Side-chain swaps in a nanobody against phosphopantetheine adenylyltransferase

Target, phosphopantetheine adenylyltransferase from Bacillota: MKVMYPGSFDPITTGHIDLIERCAKMFDHVVVAIMVNEKKSGTFTMSERLEMAHECLSHLSNVEVVIGEGLTIDFAEKQACPILIRGIRAVMDYENELQLATSNRVLNETIETLFLVASPKYSYISSSVAREIARYGGDLKGFVPQSVATRLYQKYDIVV

Starting nanobody: QVQLQESGGGLVQPGGSLRLSCAASGFTLSDYTMSWVRQAPGEGREWVSDIVWIDGLKFYADSVKGRFTIARDNVKNTLYLLMDSLKSDDTAVYYCARSDVVIIKGRDLNYDHWGQGTQVTVSS

Predicted structure:
């Protein structure tokens, strides 16, 4: 079974890595799809996100990293991924994710969404929290891998 | 008609070097993700390296990082794999492969065209 984990990964976090590692144990193949959002420039370029994701996930033999465009369900079908994986950290995440999953099923009935519950250890971690900590020179230990932390501090020029 | 033709394989001593080539016809190399994938005797295919068209970024398997270099020549429409410090574990048939998406560490279904392969043998 081949599954897709879509997201912006701006940047990839320990929360993402935990979920992707769990998927890699449960499924034959995992496609980590960095999805383009043309309305949002983001903090990192698509090239930078691709590099960071590869650095964090290269130890997993059955994980692929791609850049996806267009509707997530269309891209998932093109990549032969009948299942979208989404992480749930809190009740508010579930409400938003259920709305998206329902819409995606209306648009393409062949693509199912599976939810994975975040481990309590990672429930407070997000890309936006990591970026905010970095912006003010905070300690990123436990939020992102060291390689990602280095790139975050460089992006915000913290030592100046 | 899309074709990929590998060459440059051969017998080499441990610690030696080789340059593999993959001549592409029927498409422009720089518009695609190009990859090297290898298959050792009795084993499955193992991803080696990618060059993606977004910024020409290059990616390598941990087993070859620092020893192998992927490159492309857009004038000759040819993909290369420069292999240094070769080990017996590098013995395999090496394939070049094409993908129409930006992808790292692709699987068989992600590649729409493959070359026929070139044999690299590193003698002990």
């Amino acid at each position: 079974m081949k599954v897709m984990y879509p997201g912006s990964f701006d940047p990839i976090t320990t929360g993402h890595i935990d979920l992707i590692e769990r998927c890699a144990k449960m499924f034959d193949h995992v496609v980590v799809a960095i999805m383009v959002n043309e309305k949002k420039s983001g903090t990192f370029t698509m090239s930078e996100r691709l590099e960071m994701a590869h650095e964090c996930l290269s130890h997993l033999s059955n994980v692929e990293v791609v850049i996806g465009e267009g509707l997530t369900i269309d891209f998932a079908e093109k990549q032969a991924c009948p299942i979208l994986i989404r992480g749930i950290r809190a009740v508010m995440d579930y409400e938003n994710e259920l709305q998206l999953a329902t819409s995606n099923r209306v648009l393409n009935e062949t693509i199912e969404t599976l939810f994975l519950v975040a481990s309590p250890k990672y429930s407070y971690i997000s890309s936006s929290v990591a970026r905010e900590i970095a912006r003010y020179g905070g300690d990123l230990k436990g939020f992102v891998p060291q390689s990602v932390a280095t790139r975050l501090y460089q992006k915000y020029d913290i030592v100046v | 008609q899309v074709q990929l033709q590998e060459s440059g394989g051969g017998l080499v001593q441990p610690g030696g070097s080789l340059r593999l080539s993959c001549a592409a016809s029927g498409f422009t190399l720089s518009d695609y993700t190009m990859s090297w994938v290898r298959q050792a005797p009795g084993e499955g295919r193992e991803w080696v390296s990618d060059i993606v068209w977004i910024d020409g970024l290059k990616f390598y398997a941990d087993s070859v990082k620092g020893r192998f270099t992927i490159a492309r020549d857009n004038v000759k429409n040819t993909l290369y794999l420069l292999m240094d410090s070769l080990k017996s574990d590098d013995t395999a048939v090496y394939y070049c492969a094409r993908s129409d998406v930006v992808i790292i560490k692709g699987r068989d279904l992600n590649y729409d065209h493959w070359g026929q392969g070139t044999q690299v043998t590193v003698s002990s």

The site combined a target helix bearing S47, L50, E51 and H54 with a strand running through E64, V65, V66 and I67. The nanobody's CDR2 lay against the helix, while CDR3 paired with the strand through backbone hydrogen bonds. Numbering is sequential along each chain and follows no antibody scheme. All structures and effects on binding were computed from a model's assessment of the interface, and none was measured.

The first step combined D55Y in CDR2 with V102Y in CDR3. D55 had hydrogen-bonded to target S47, and V102 had both rested against target I67 and paired with its backbone. The variant ranked worse than the starting design, which remained the baseline. It could not be placed reliably on the target. Either tyrosine may have been too bulky, but this step could not separate their effects.

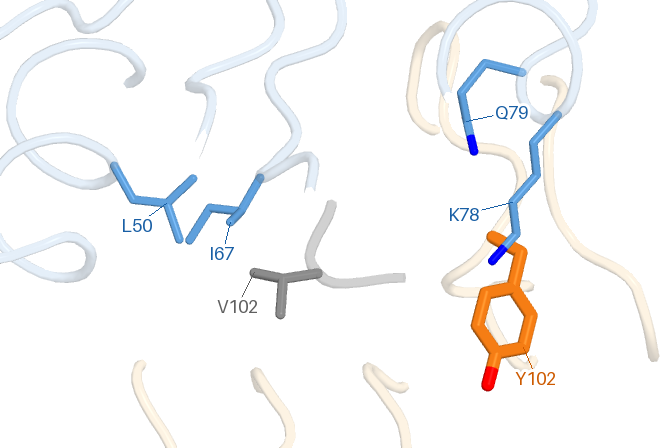
V102Y overlaid on the earlier pose near target L50, I67, K78 and Q79, with the old side chain gray, the new one orange and target residues blue. Only one of the repeated predictions is pictured each time, with dashes for its possible hydrogen bonds; a bond that most other predictions lack is treated as absent in the text.

Next came F59N with V101L. The ring of F59 had lain across target L50, E51 and H54, whereas V101 only grazed target F75, K78 and Q79. The modelled interaction got weaker, and both swaps were dropped. No dependable pose emerged. Trading a broad aromatic surface for a small amide plausibly cost packing on the helix, although the leucine could also have contributed.

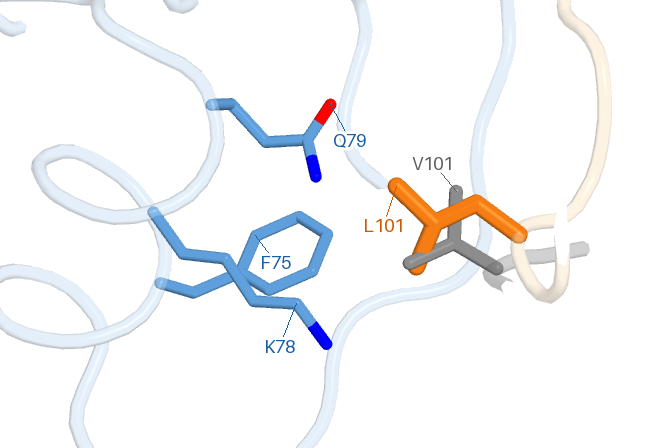
V101L superimposed on the earlier pose, beside target F75, K78 and Q79.

Step three made D55Y alone, replacing the aspartate that bonded to target S47. This was predicted to diminish binding, so the aspartate stayed. The variant's position on the target was uncertain. A short carboxylate is a good acceptor for a serine hydroxyl, and the much longer tyrosine probably could not reproduce that geometry.

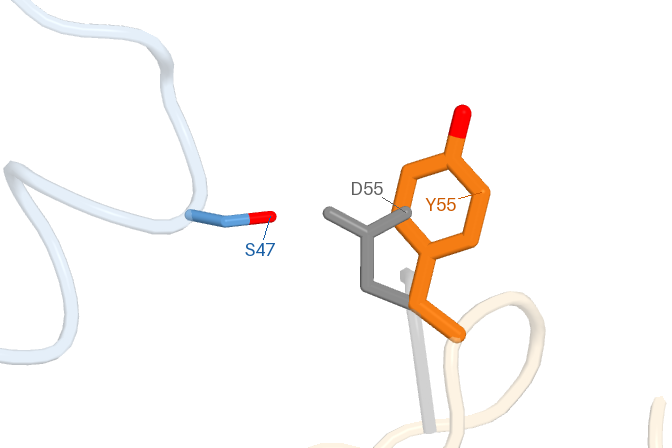
D55Y laid onto the earlier pose, next to target S47.

V102L then lengthened the CDR3 side chain that sat against target I67. The design ranked worse and was set aside, with no trustworthy pose to inspect. Valine branches at its beta carbon and favors an extended backbone, so it may have supported strand pairing better than leucine. Limited room was another possible explanation.

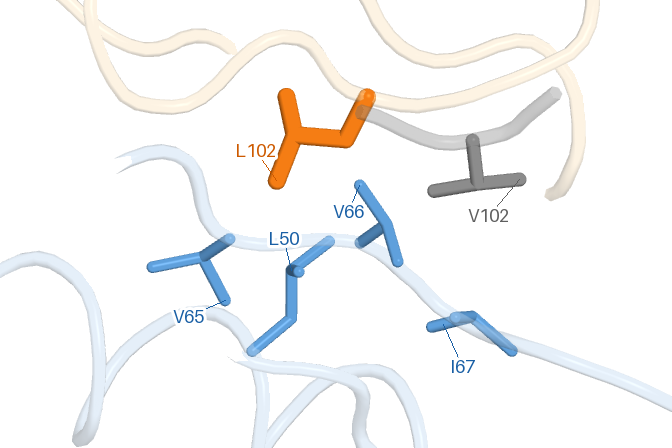
V102L overlaid on the earlier pose among target L50, V65, V66 and I67.

Step five paired I104T with G106E. I104 had nestled against target L50 and H54 while its backbone bonded to target V65, and G106 had only brushed target E64. The pair was predicted to diminish binding, and the baseline stood. The model settled on no clear arrangement. Threonine may have put a hydroxyl in a greasy spot, or glutamate may have been repelled by target E64, but neither swap was isolated.

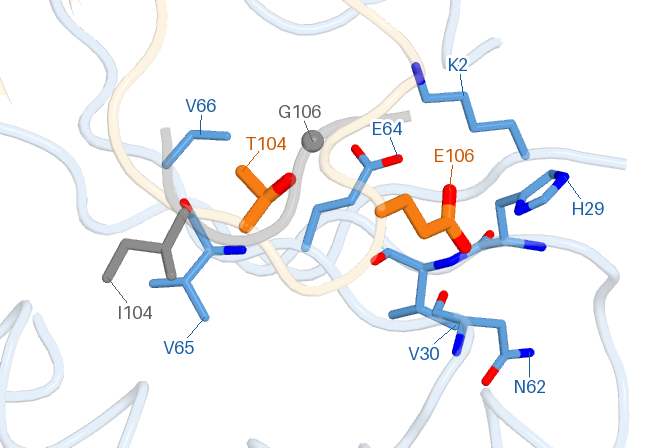
I104T and G106E on the earlier pose, with target K2, H29, V30, N62, E64, V65 and V66.

Step six made I54L in CDR2, where the isoleucine had made only glancing contact with target M46, S47, L50 and I67. The modelled interaction got far stronger, and this became the baseline. L54 packed against target M46 and S47, and over in CDR3, N110 gained a hydrogen bond to target E64. Leucine is the same size as isoleucine but branches farther from the backbone, which likely put its methyl groups within better reach of the helix.

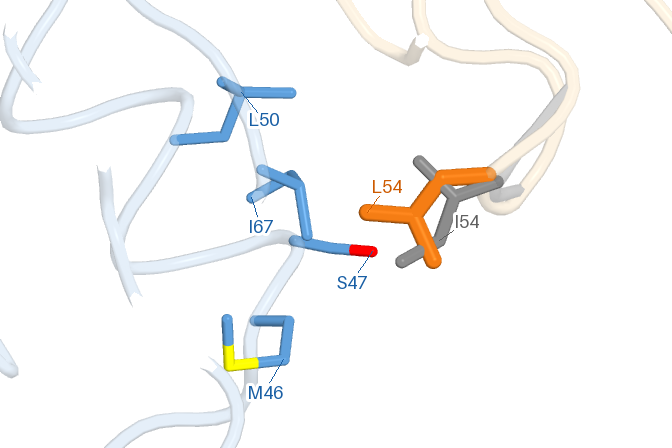
I54L with target M46, S47, L50 and I67.

On that background, V52Y enlarged a CDR2 residue that had just skimmed target L50. It ranked far worse, and valine was retained. No convincing complex was obtained. The light contact evidently did not mean there was free space, and the ring may have crowded either the target or the nanobody's own loops.

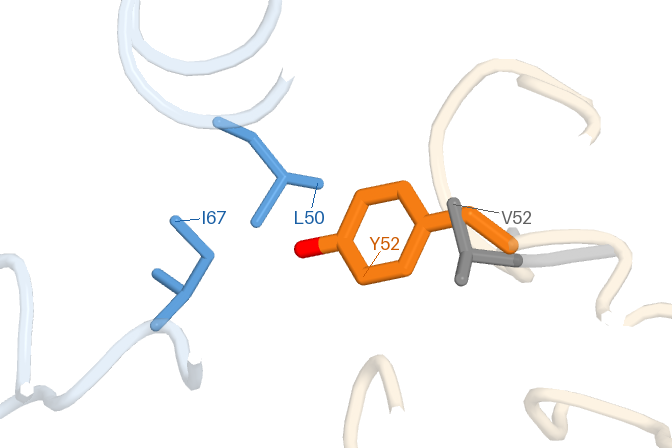
V52Y superimposed on the earlier pose near target L50 and I67.

Step eight, I104V, trimmed a carbon from the CDR3 residue that leaned on target L50 and H54 and paired with the backbone of target V65. The swap was predicted to boost binding greatly and was carried forward. V104 kept the same partners, and nanobody N110 picked up a hydrogen bond to target Q79, as seen in the starting design. The local contacts did not explain so large a gain. Perhaps the smaller, still nonpolar side chain let the loop seat more comfortably.

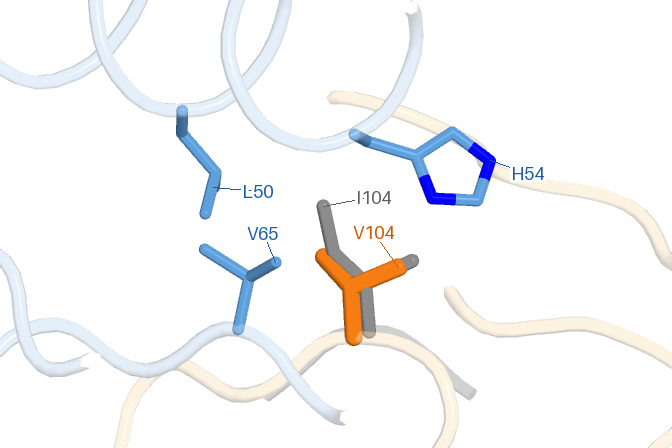
I104V against target L50, H54 and V65.

I103V and K105G followed together. I103 had lain over target E64 and V66, while K105 had hydrogen-bonded to the backbone of target S58 and L60 and rested on target S61. The result ranked better and became the baseline. V103 held the same contacts, but G105 lost the lysine's and only grazed target V63 and E64. Nanobody framework residue D62 now touched target S58 and hydrogen-bonded to it. Removing the lysine may have let the framework approach, though the gain could not be assigned to either swap.

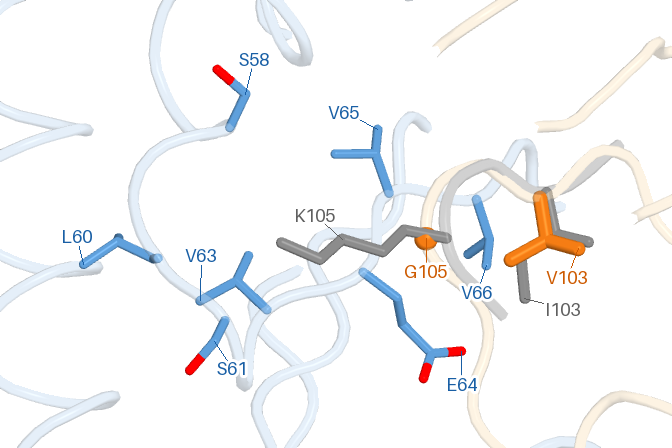
I103V and K105G with target S58, L60, S61 and V63 through V66.

Step ten combined V101I with N110S. V101 had been in marginal contact with target F75, K78 and Q79, and N110 had hydrogen-bonded to target E64 and Q79. The modelled interaction got stronger, so both were kept. I101 packed against target V66 and F75, S110 retained the bond to E64 but not to Q79, and nanobody V102 gained contact with target L50. Better hydrophobic filling was a reasonable explanation, but the serine's share was unknown.

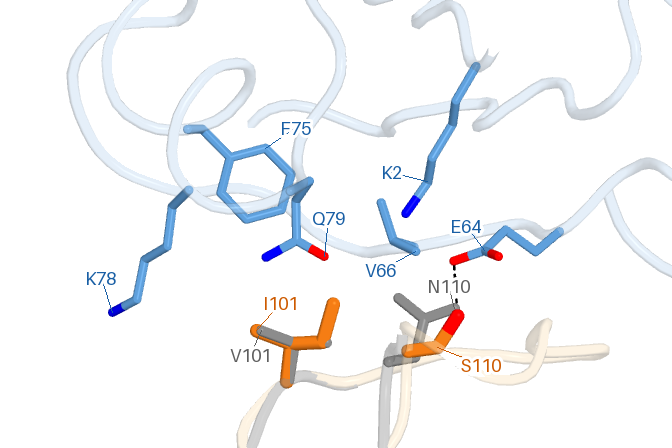
V101I and N110S with target K2, E64, V66, F75, K78 and Q79.

I101L next moved the branch point of the side chain lying on target V66 and F75. This was predicted to diminish binding, and isoleucine stayed. L101 reached the same residues, but its neighbor V102 lost contact with target L50. Beta branching at 101 may have helped hold this stretch of CDR3 in a shape that let the neighbor pack.

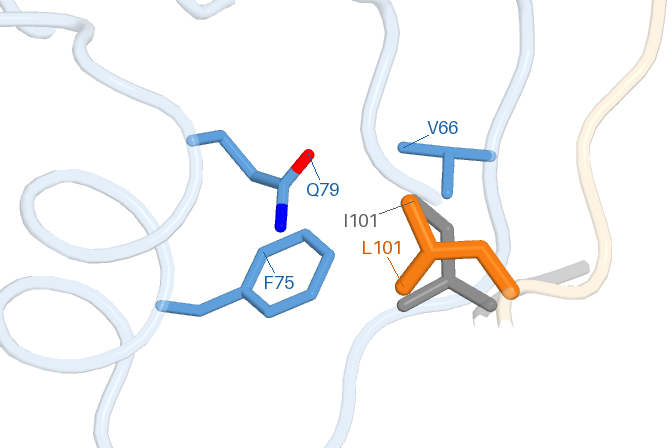
I101L beside target V66, F75 and Q79.

Step twelve made V102Y by itself. The valine by then touched target L50 as well as I67, and still paired with the I67 backbone. The variant ranked far worse and was discarded. It had no reliable docked arrangement. Together with the earlier leucine result, this suggested a tight space between target helix and strand, with little room for anything larger than valine.

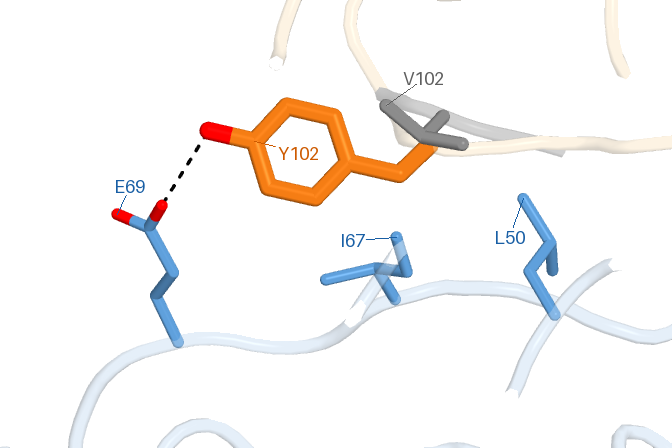
V102Y with target L50, I67 and E69.

V104I then restored the original residue where valine had been contacting target L50 and H54 and bonding to the target V65 backbone. The modelled interaction got weaker, leaving the baseline unchanged. Isoleucine made the same contacts, so these again offered no explanation. Still, valine had now been preferred in two backgrounds, consistent with a subtle matter of fit.

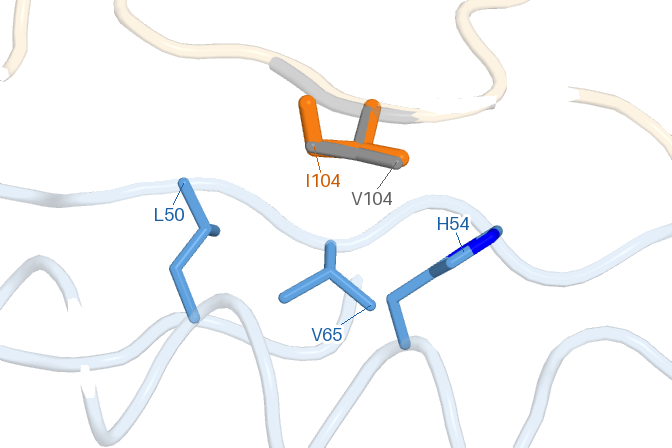
V104I against target L50, H54 and V65.

Step fourteen was D55F, at the CDR2 aspartate hydrogen-bonded to target S47. It was predicted to diminish binding sharply and was not kept. F55 lay against S47 but could not supply the hydrogen bond, and nanobody L54 lost its contact with target M46. Both aromatic replacements had now ranked below aspartate, probably because they gave up a polar match and added bulk that disturbed nearby packing.

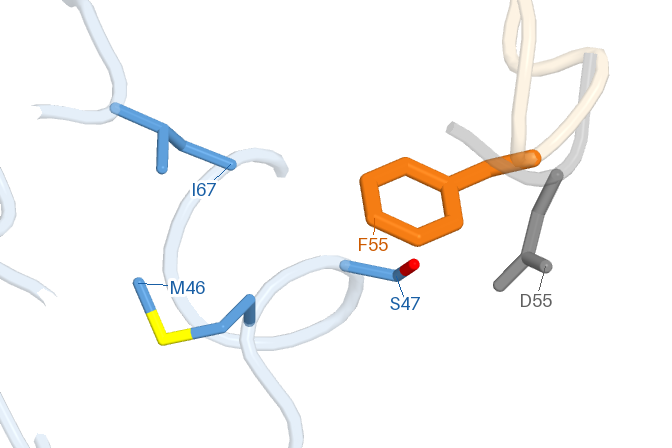
D55F near target M46, S47 and I67.

R107V shortened a CDR3 residue that had rested on target H29, hydrogen-bonded to the backbone of target S61 and used its own backbone to bond to target E64. The design ranked about the same, and the baseline kept arginine. V107 made only faint contact with H29 and E64. The arginine's interactions apparently brought little net benefit, perhaps because ordering and desolvating a long charged side chain offset them.

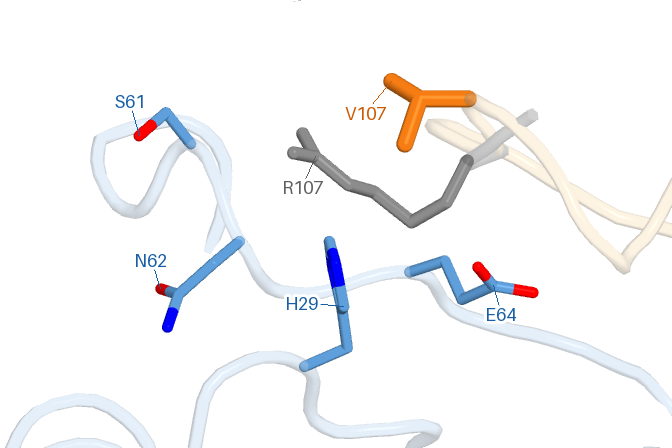
R107V with target H29, S61, N62 and E64.

S110G removed the CDR3 serine that hydrogen-bonded to target E64. The variant ranked worse, so serine remained. G110 had no consistent contact with the target, and the backbone bond from nanobody R107 to E64 disappeared as well. The serine likely helped organize the loop around this glutamate, and glycine's flexibility may have added to the loss.

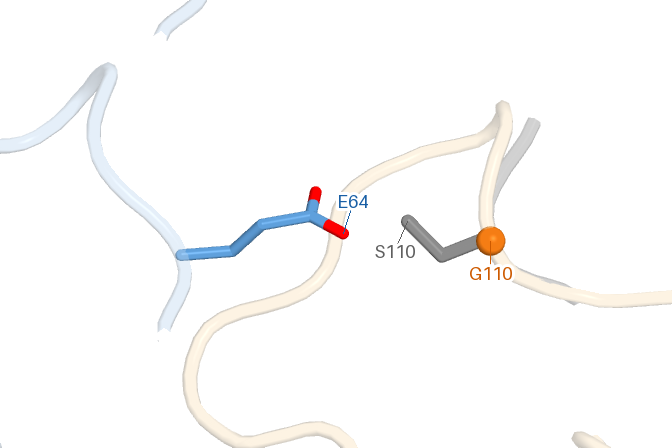
S110G beside target E64.

The best design was the baseline set at step ten, carrying I54L, V101I, I103V, I104V, K105G and N110S. It ranked far better than the start, and its interface was predicted with confidence.

Final nanobody: QVQLQESGGGLVQPGGSLRLSCAASGFTLSDYTMSWVRQAPGEGREWVSDIVWLDGLKFYADSVKGRFTIARDNVKNTLYLLMDSLKSDDTAVYYCARSDIVVVGGRDLSYDHWGQGTQVTVSS

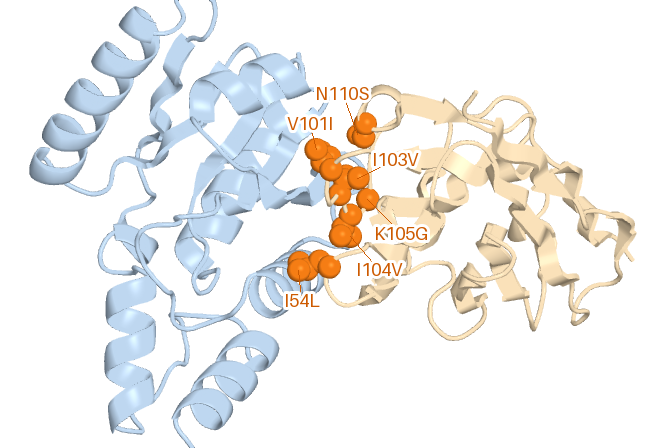
The final complex, with the target pale blue, the nanobody pale orange and side chains that differ from the start shown as orange spheres.

For this target, the predictions favored a CDR3 that paired with the exposed strand through compact, beta-branched hydrophobic residues. Valines at nanobody positions 102 and 104 bonded to the backbone of target I67 and V65 and both packed against target L50. Isoleucine at 101 covered target V66 and F75, and valine at 103 lay over target E64 and V66. Along the target helix, the preferred arrangement had nanobody L54 against M46 and S47, nanobody L57 against S47 and E51, and the nanobody's F59 ring across L50, E51 and H54. Framework residues W47 and Y60 also met target H54, and D62 met target S58, though none of these framework positions was varied.

The favored polar side chains were short: aspartate at nanobody 55 for target S47, and serine at 110 for target E64. The long basic residues at 105 and 107 appeared dispensable. The predictions argued against aromatic rings at 52, 55 and 102, leucine at 101 or 102, isoleucine at 104 and glycine at 110. Polar swaps at 59 and 104 were also disfavored, though tested only alongside other changes. The largest predicted gains came from small adjustments to the shape of side chains that were already hydrophobic.